The target, a TfoX/Sxy family protein from a Myxococcales bacterium: MAYDEKLAARIRKLLSASQLLGAQQVEEKRVMGKLAFMVNGSMCCSVSEDSLLIRVHPEEREALLSQPHVSAMQMGKRTMRGFVRIAPPAYRSVAALRQWLERGINAGAK

The starting binder, a nanobody: QVQLVESGGGLVQAEGSLRLSCLVSGDFSSSYVLGWYRQAPGKQREFVARIFFSDVTSYADSVRGRFTISKDNSKKTLYLQMGSLQPEDTAVYYCRLHYLRAYWGQGTQVTVSS

Co-folded model of the target and the binder:
Amino acid sequence: MAYDEKLAARIRKLLSASQLLGAQQVEEKRVMGKLAFMVNGSMCCSVSEDSLLIRVHPEEREALLSQPHVSAMQMGKRTMRGFVRIAPPAYRSVAALRQWLERGINAGAK
Amino acid sequence: QVQLVESGGGLVQAEGSLRLSCLVSGDFSSSYVLGWYRQAPGKQREFVARIFFSDVTSYADSVRGRFTISKDNSKKTLYLQMGSLQPEDTAVYYCRLHYLRAYWGQGTQVTVSS
Repeated sequence: MAYDEKLAARIRKLLSASQLLGAQQVEEKRVMGKLAFMVNGSMCCSVSEDSLLIRVHPEEREALLSQPHVSAMQMGKRTMRGFVRIAPPAYRSVAALRQWLERGINAGAK
Repeated sequence: QVQLVESGGGLVQAEGSLRLSCLVSGDFSSSYVLGWYRQAPGKQREFVARIFFSDVTSYADSVRGRFTISKDNSKKTLYLQMGSLQPEDTAVYYCRLHYLRAYWGQGTQVTVSS
């Protein structure tokens, strides 16, 4: 029961940067052994042991799934259409991780 | 900084057509959503159409089939092609960019006469 602590630290650093989020509130919550990052009350992403779950606009989901290292998120028998799972190659660089975090924040914003 | 400038509004007769443009300037990543909203006198601003960086589009039911949203990345311009216009389409039309927060243009008036 673990999550990638190095990835979590990278996300904390990017989310604490004032220019990325402005005055938005960030909270961390443990959910079923994963670490969820909440931005203004909406989960933008969740860190597991070997992947990163990112909130997405449902309208954009199919286009994102066509990218390498991006896959559907299943919860038991249910497909979670508001999220995609991305593998480490998709977030290896700082720029790539920042872009995914921005997407998750944008998808959770009202 | 991000700036949005609409153009192309005006007076048009019912069943007519107009094309709105929105010049989008500023520095932002590919996680954005662009869209058109409108506000008729005495009413709340309402969603009309949106387009994602991926070129996926969606429309309000009231305009589906009559309006087409598109963008030209090389010209940094968002378009709304409006056809089969009716008096009920009369409103101020606003360009919107969502990138970490919402950015709005100043609006352009569309008036459809019967």

The site was mostly helical, with acidic target residues (Glu59, Glu60, Glu102) alongside His57, Arg103, Asn106 and the nonpolar Leu20 and Ile105. The binder's CDR1 loop met the helix around Glu102, CDR2 faced His57 to Glu60, and CDR3 reached Leu20, Glu102 and Asn106. Numbering is sequential along each chain, not by an antibody scheme. All structures and outcomes here were computed, and none came from an assay.

In trial 1, H98T likely favored complex formation. In CDR3, His98 had only grazed target Asn106 and Ala109, whereas threonine settled against Asn106, and binder Arg96 gained a hydrogen bond to the backbone of target Lys110. The smaller, branched side chain may have let the loop sit more snugly. This design became the current lead.

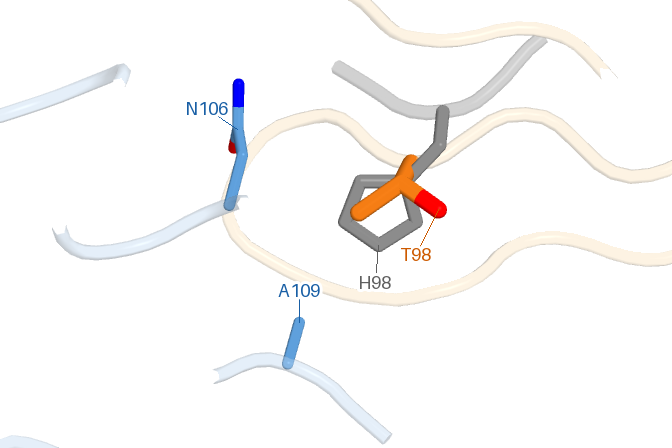
H98T near target Asn106 and Ala109, with the old side chain gray, the new one orange and target residues blue. In every panel, a dashed line is a polar contact in that particular model; the discussion ignores those that don't recur across predictions.

In trial 2, predicted binding with S58D worsened. Ser58 in CDR2 had hydrogen-bonded to target Glu59. Aspartate put a negative charge beside that carboxylate, probably trading attraction for repulsion, and the mutation was dropped.

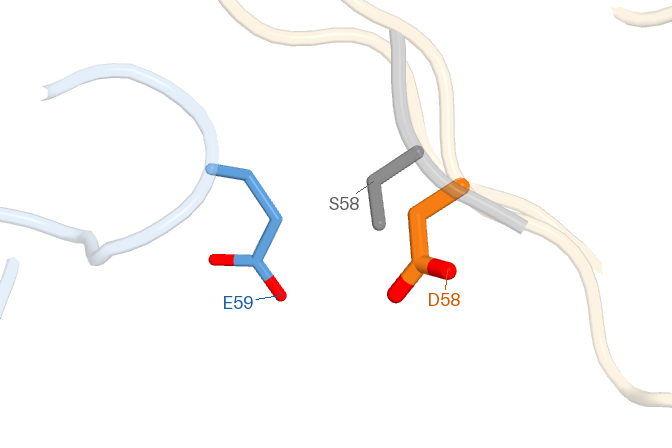
S58D beside target Glu59.

Trial 3 modeled S31K with R101T, and the pair appeared to impair binding severely. Ser31 in CDR1 had hydrogen-bonded to target Glu102, while Arg101 in CDR3 lay at the fringe of the interface. The variant could not be placed reliably, so its contacts offered no explanation, and the current lead stood.

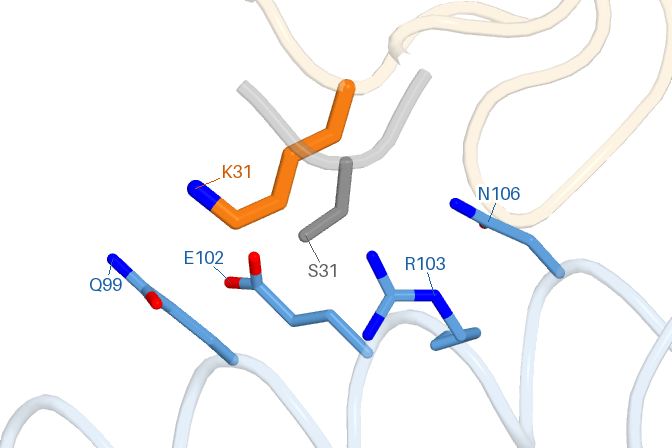
S31K with target Gln99, Glu102, Arg103 and Asn106.

When Y32F, Y99F and L100F were applied in trial 4, computed binding went down. Binder position 32 stayed marginal. Phe99 gained target Leu20 and Leu21 but lacked the hydroxyl that had bonded to Glu102, and Phe100 shifted toward target Leu21 and Gly22. Binder Thr98 lost target Asn106, suggesting that the new nonpolar contacts came at a cost to loop fit. None was kept.

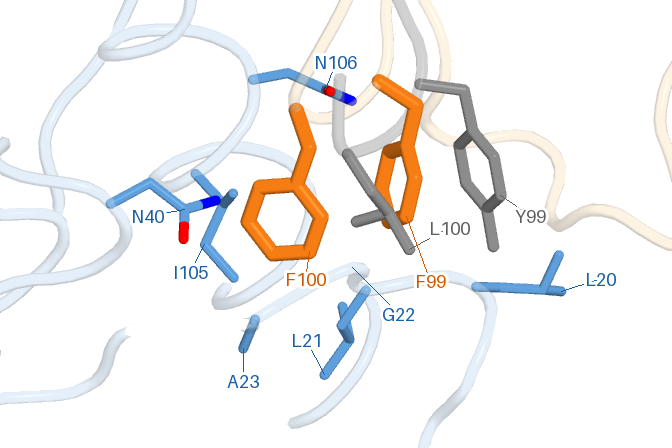
L100F and Y99F near target Leu20, Leu21, Gly22, Ile105 and Asn106.

In trial 5, F52H with L100F likely disfavored complex formation. His52 in CDR2 kept the old ring's contacts with target His57, Glu59 and Glu60 and added a hydrogen bond to Glu59. Phe100 also reached more of the target, yet binder Thr98 again lost Asn106. Bulk at 100 may have been responsible, though it was never tested alone. Both mutations were discarded.

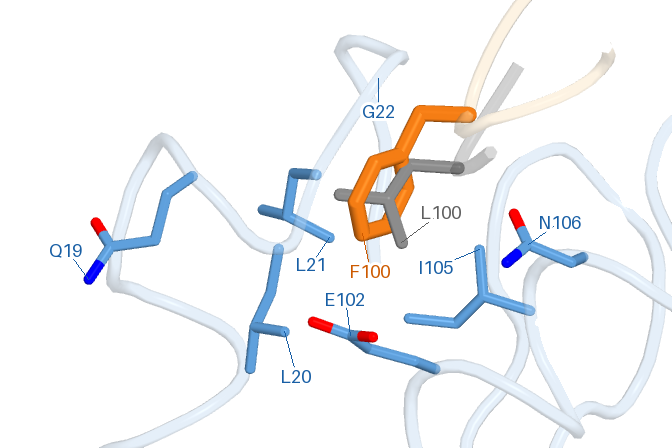
L100F among target Leu20, Leu21, Glu102, Ile105 and Asn106.

In trial 6, modeled binding with S29T and R101N worsened. Ser29 in CDR1 had hydrogen-bonded to target Glu102, which threonine only brushed, and binder position 101 remained peripheral. Losing that bond, and the one from binder Ser30 to target Gln99, may have mattered. The current lead was unchanged.

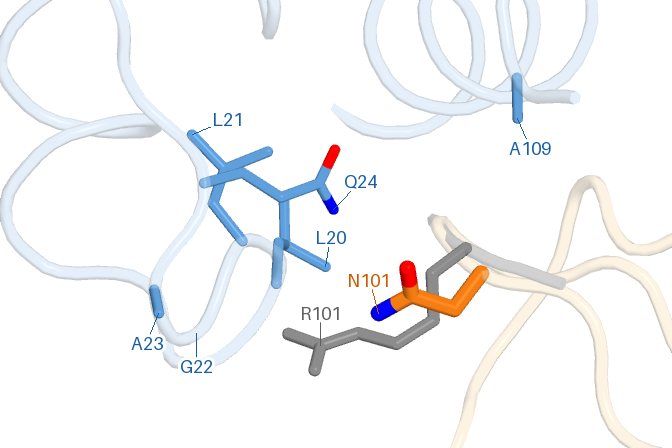
R101N near target Leu20, Gln24 and Ala109.

Trial 7 modeled S31P with V33S, which appeared to enhance binding. Pro31 gave up serine's bond to target Glu102 but rested against Gln99, Glu102 and Arg103, keeping the backbone bond to Asn106. Binder Ser29 and Ser30 also lost hydrogen bonds, and position 33 had no lasting contact before or after. Proline's fit and rigidity may have outweighed those losses, although its share was not isolated. Both mutations entered the current lead.

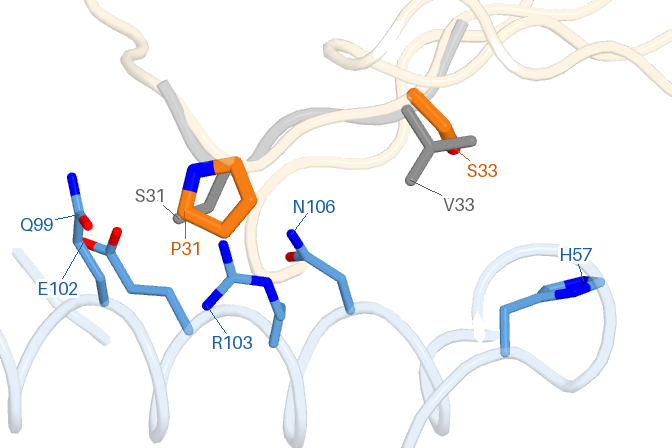
S31P and V33S with target His57, Gln99, Glu102, Arg103 and Asn106.

When S29H, T57I and L100G were applied in trial 8, predicted binding went up. His29 restored a hydrogen bond to target Glu102, while binder position 57 stayed out of steady contact. Gly100 shed leucine's contacts with target Leu20, Glu102 and Ile105 but kept its backbone bond to Asn106, and binder Tyr99 left Glu102. The leucine side chain thus seemed dispensable here, but no single mutation could be credited. All three were carried forward.

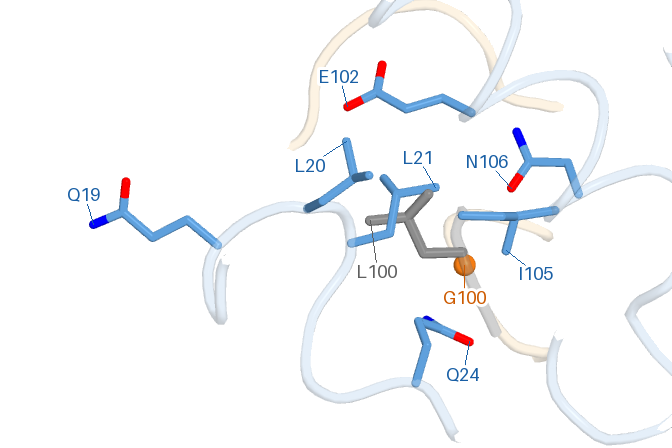
L100G near target Leu20, Gln24, Glu102, Ile105 and Asn106.

In trial 9, S30T with G100A likely disfavored complex formation strongly. Thr30, like serine, only skimmed target Gln99 and Glu102, and Ala100 retained the backbone bond to target Asn106. Binder Phe53 lost target Arg103, but the contacts did not account for so large a drop. Neither mutation was retained.

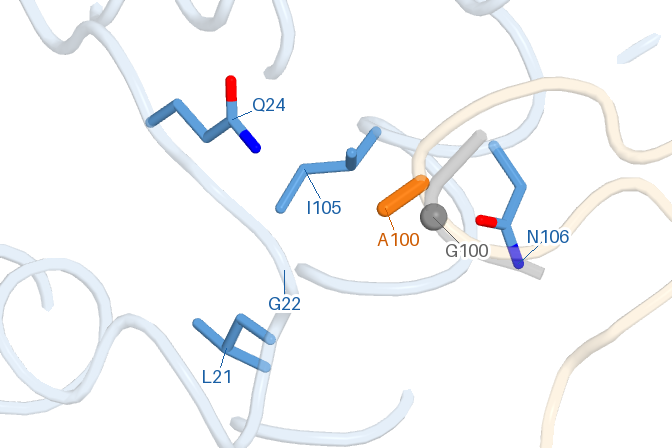
G100A near target Leu21, Gln24, Ile105 and Asn106.

In trial 10, expected binding with T98P and R101Y worsened sharply. Binder Thr98 had leaned on target Asn106, and Arg101 had scarcely reached target Ala109. Proline might have distorted CDR3, but no dependable structure emerged to show it, and the pair was set aside.

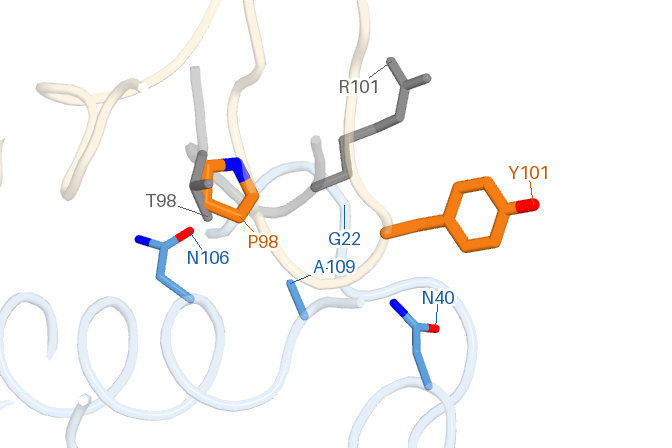
T98P and R101Y with target Gly22, Asn40, Asn106 and Ala109.

Trial 11 modeled P31T with S58Q, and they appeared to impair binding greatly. Thr31 hydrogen-bonded to target Glu102 but lacked proline's broad contact with the helix. Gln58 touched target Glu59 without serine's hydrogen bond. Binder Arg50 lost its salt bridge to Glu59 and its bond to target His57, and binder His29 lost Glu102, suggesting disruption of both loops. The current lead remained.

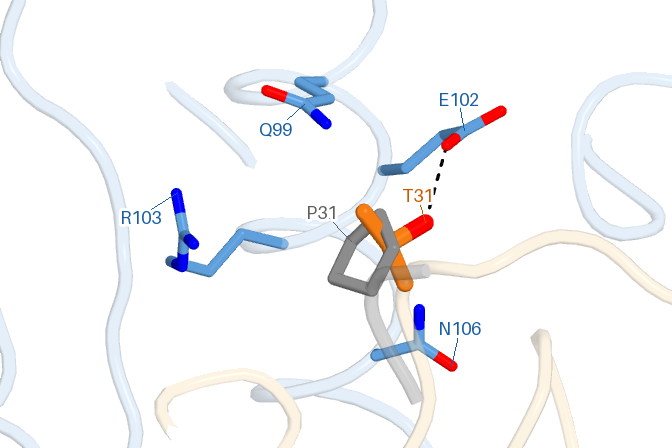
P31T against target Gln99, Glu102, Arg103 and Asn106.

When V56L, Y99R and G100I were applied in trial 12, computed binding fell steeply. Leu56 met target Glu60 and Ile100 covered target Leu20, Leu21 and Ile105, while Arg99 lost tyrosine's contact with Leu21. In CDR1, Tyr32 gained contacts as His29 and Pro31 lost target Glu102. The binder may have shifted into a poorer fit, and the set was dropped.

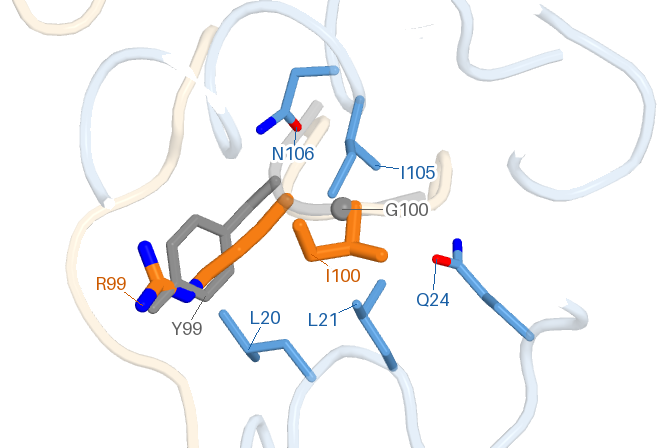
G100I and Y99R near target Leu20, Leu21, Ile105 and Asn106.

In trial 13, H29N, F52I and S58G likely disfavored complex formation by a wide margin. Ile52 preserved phenylalanine's partners, but Asn29 lost the bond to target Glu102, and Gly58 had no hydroxyl for target Glu59. Binder Pro31 also lost its side-chain contacts with the helix. New contacts from binder Tyr32 apparently did not compensate, and the current lead stood.

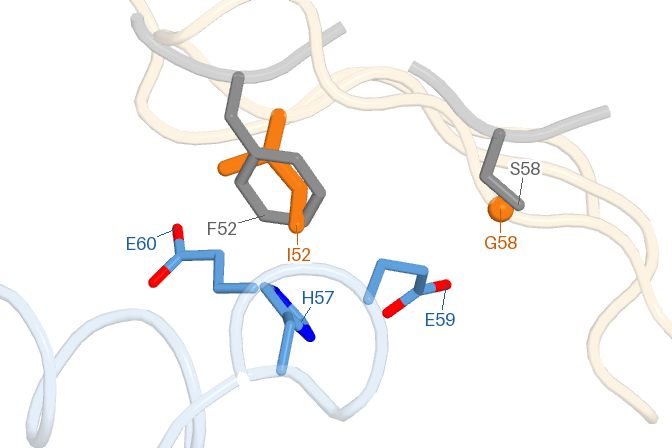
F52I and S58G beside target His57, Glu59 and Glu60.

In trial 14, predicted binding with P31D, F53D and T98H worsened greatly. Binder Pro31 and Phe53 had both lain against target Arg103, and T98H undid the first mutation. Two added carboxylates may have suited a glutamate-rich site poorly, but the variant's placement was too uncertain to tell. It was discarded.

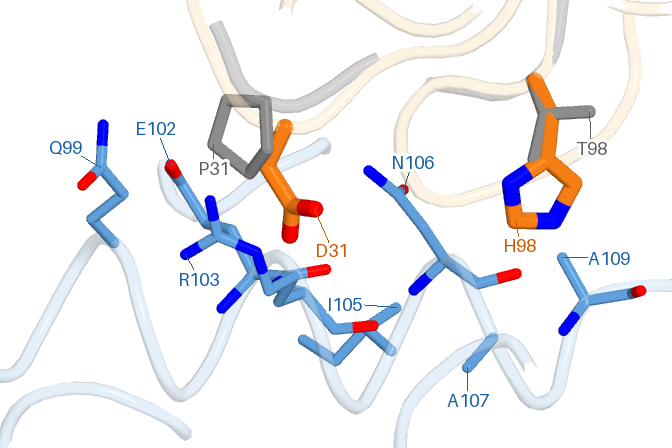
P31D and T98H laid onto the earlier design's pose, near target Glu102, Arg103 and Asn106.

Trial 15 modeled F53S with Y99F, which appeared to enhance binding. Ser53 gave up the contact with target Arg103, Phe99 moved from target Leu21 to Leu20, and binder Val56 gained target Glu60. Unlike in trial 4, Tyr99 had no bond to target Glu102 left to lose, which may have made its hydroxyl expendable. The effects were not separated, and both mutations joined the current lead.

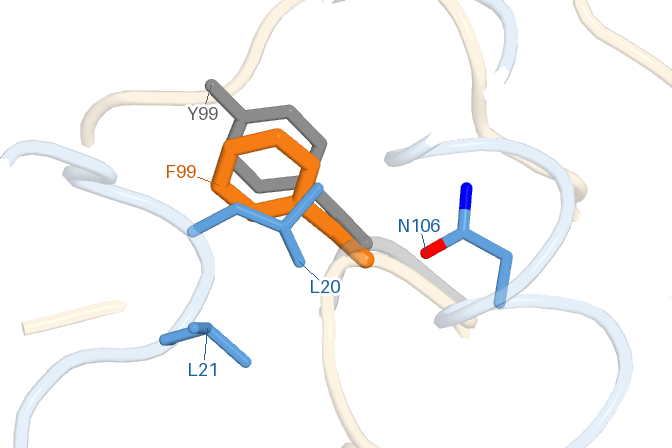
Y99F near target Leu20, Leu21 and Asn106.

When R96Y and T98S were applied in trial 16, modeled binding went down. Tyr96 lost arginine's bond to the backbone of target Lys110. Ser98 exchanged threonine's close fit against target Asn106 for a bond to its backbone, and binder Gly100 lost a backbone bond to target Gln24. The new bond apparently did not repay the losses, so neither mutation was kept.

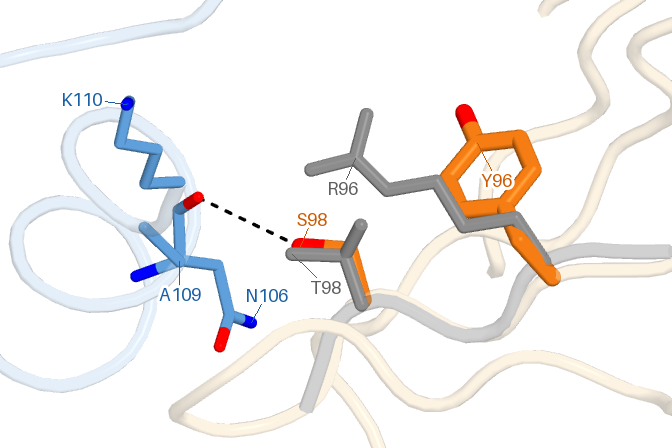
T98S and R96Y with target Asn106, Ala109 and Lys110.

In trial 17, P31Y likely disfavored complex formation heavily. Binder Pro31 had nestled against target Glu102 and Arg103, and the tyrosine variant found no trustworthy placement. This single mutation exposed the position's sensitivity, perhaps to added bulk or to the loss of proline's backbone constraint. Proline stayed.

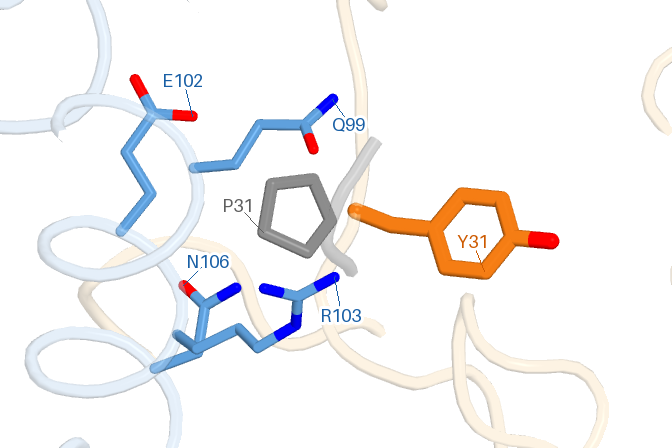
P31Y laid onto the earlier design's pose, near target Gln99, Glu102, Arg103 and Asn106.

In trial 18, computed binding with P31G and F99I worsened drastically. The mutations removed the rings that had met target Glu102 and Arg103 on one side and Leu20 on the other. Glycine may have loosened CDR1, but without a reliable complex the cause remained open. The current lead was retained.

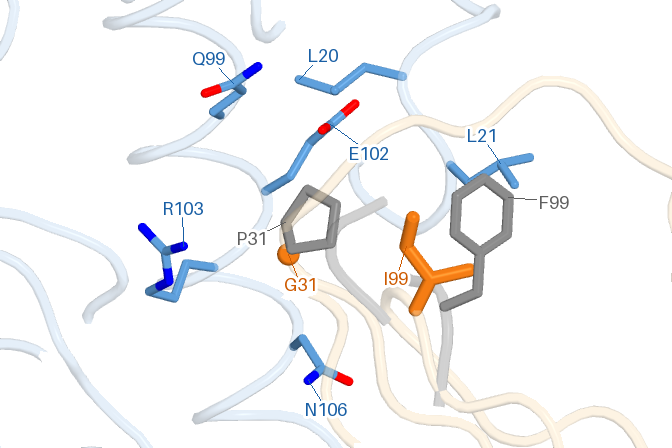
P31G and F99I with target Leu20, Glu102, Arg103 and Asn106.

The best design came from trial 15 and was predicted to bind far better than the start, with a confidently modeled interface. It carried S29H, S31P, V33S, F53S, T57I, H98T, Y99F and L100G.

Its sequence: QVQLVESGGGLVQAEGSLRLSCLVSGDFHSPYSLGWYRQAPGKQREFVARIFSSDVISYADSVRGRFTISKDNSKKTLYLQMGSLQPEDTAVYYCRLTFGRAYWGQGTQVTVSS

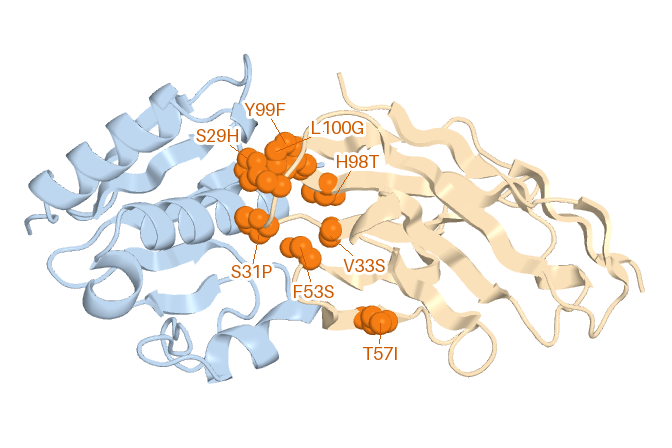
The final complex, with the target pale blue, the binder pale orange and side chains that differ from the start as orange spheres.

The predictions favored a binder that engaged this target with all three loops. In CDR1, that meant proline at 31 against target Glu102 and Arg103, with a hydrogen-bond donor such as histidine at 29. In CDR2, it meant complementing target Glu59 and Glu60 with a positive Arg50, small hydroxyls at 54 and 58, and nonpolar surface at 52 and 56. In CDR3, it meant Arg96 reaching the backbone of target Lys110, a compact Thr98 against target Asn106, Phe99 on target Leu20, and glycine at 100. The binder backbone at both 31 and 100 bonded to Asn106.

The clearest things to avoid, each tested alone, were an acid at binder position 58 and a bulky tyrosine at 31. Combined mutations also argued against other replacements for Pro31 and against enlarging position 100. Added contacts did not improve predicted binding when they came with a poorer fit along the target helix bearing Glu102 and Asn106.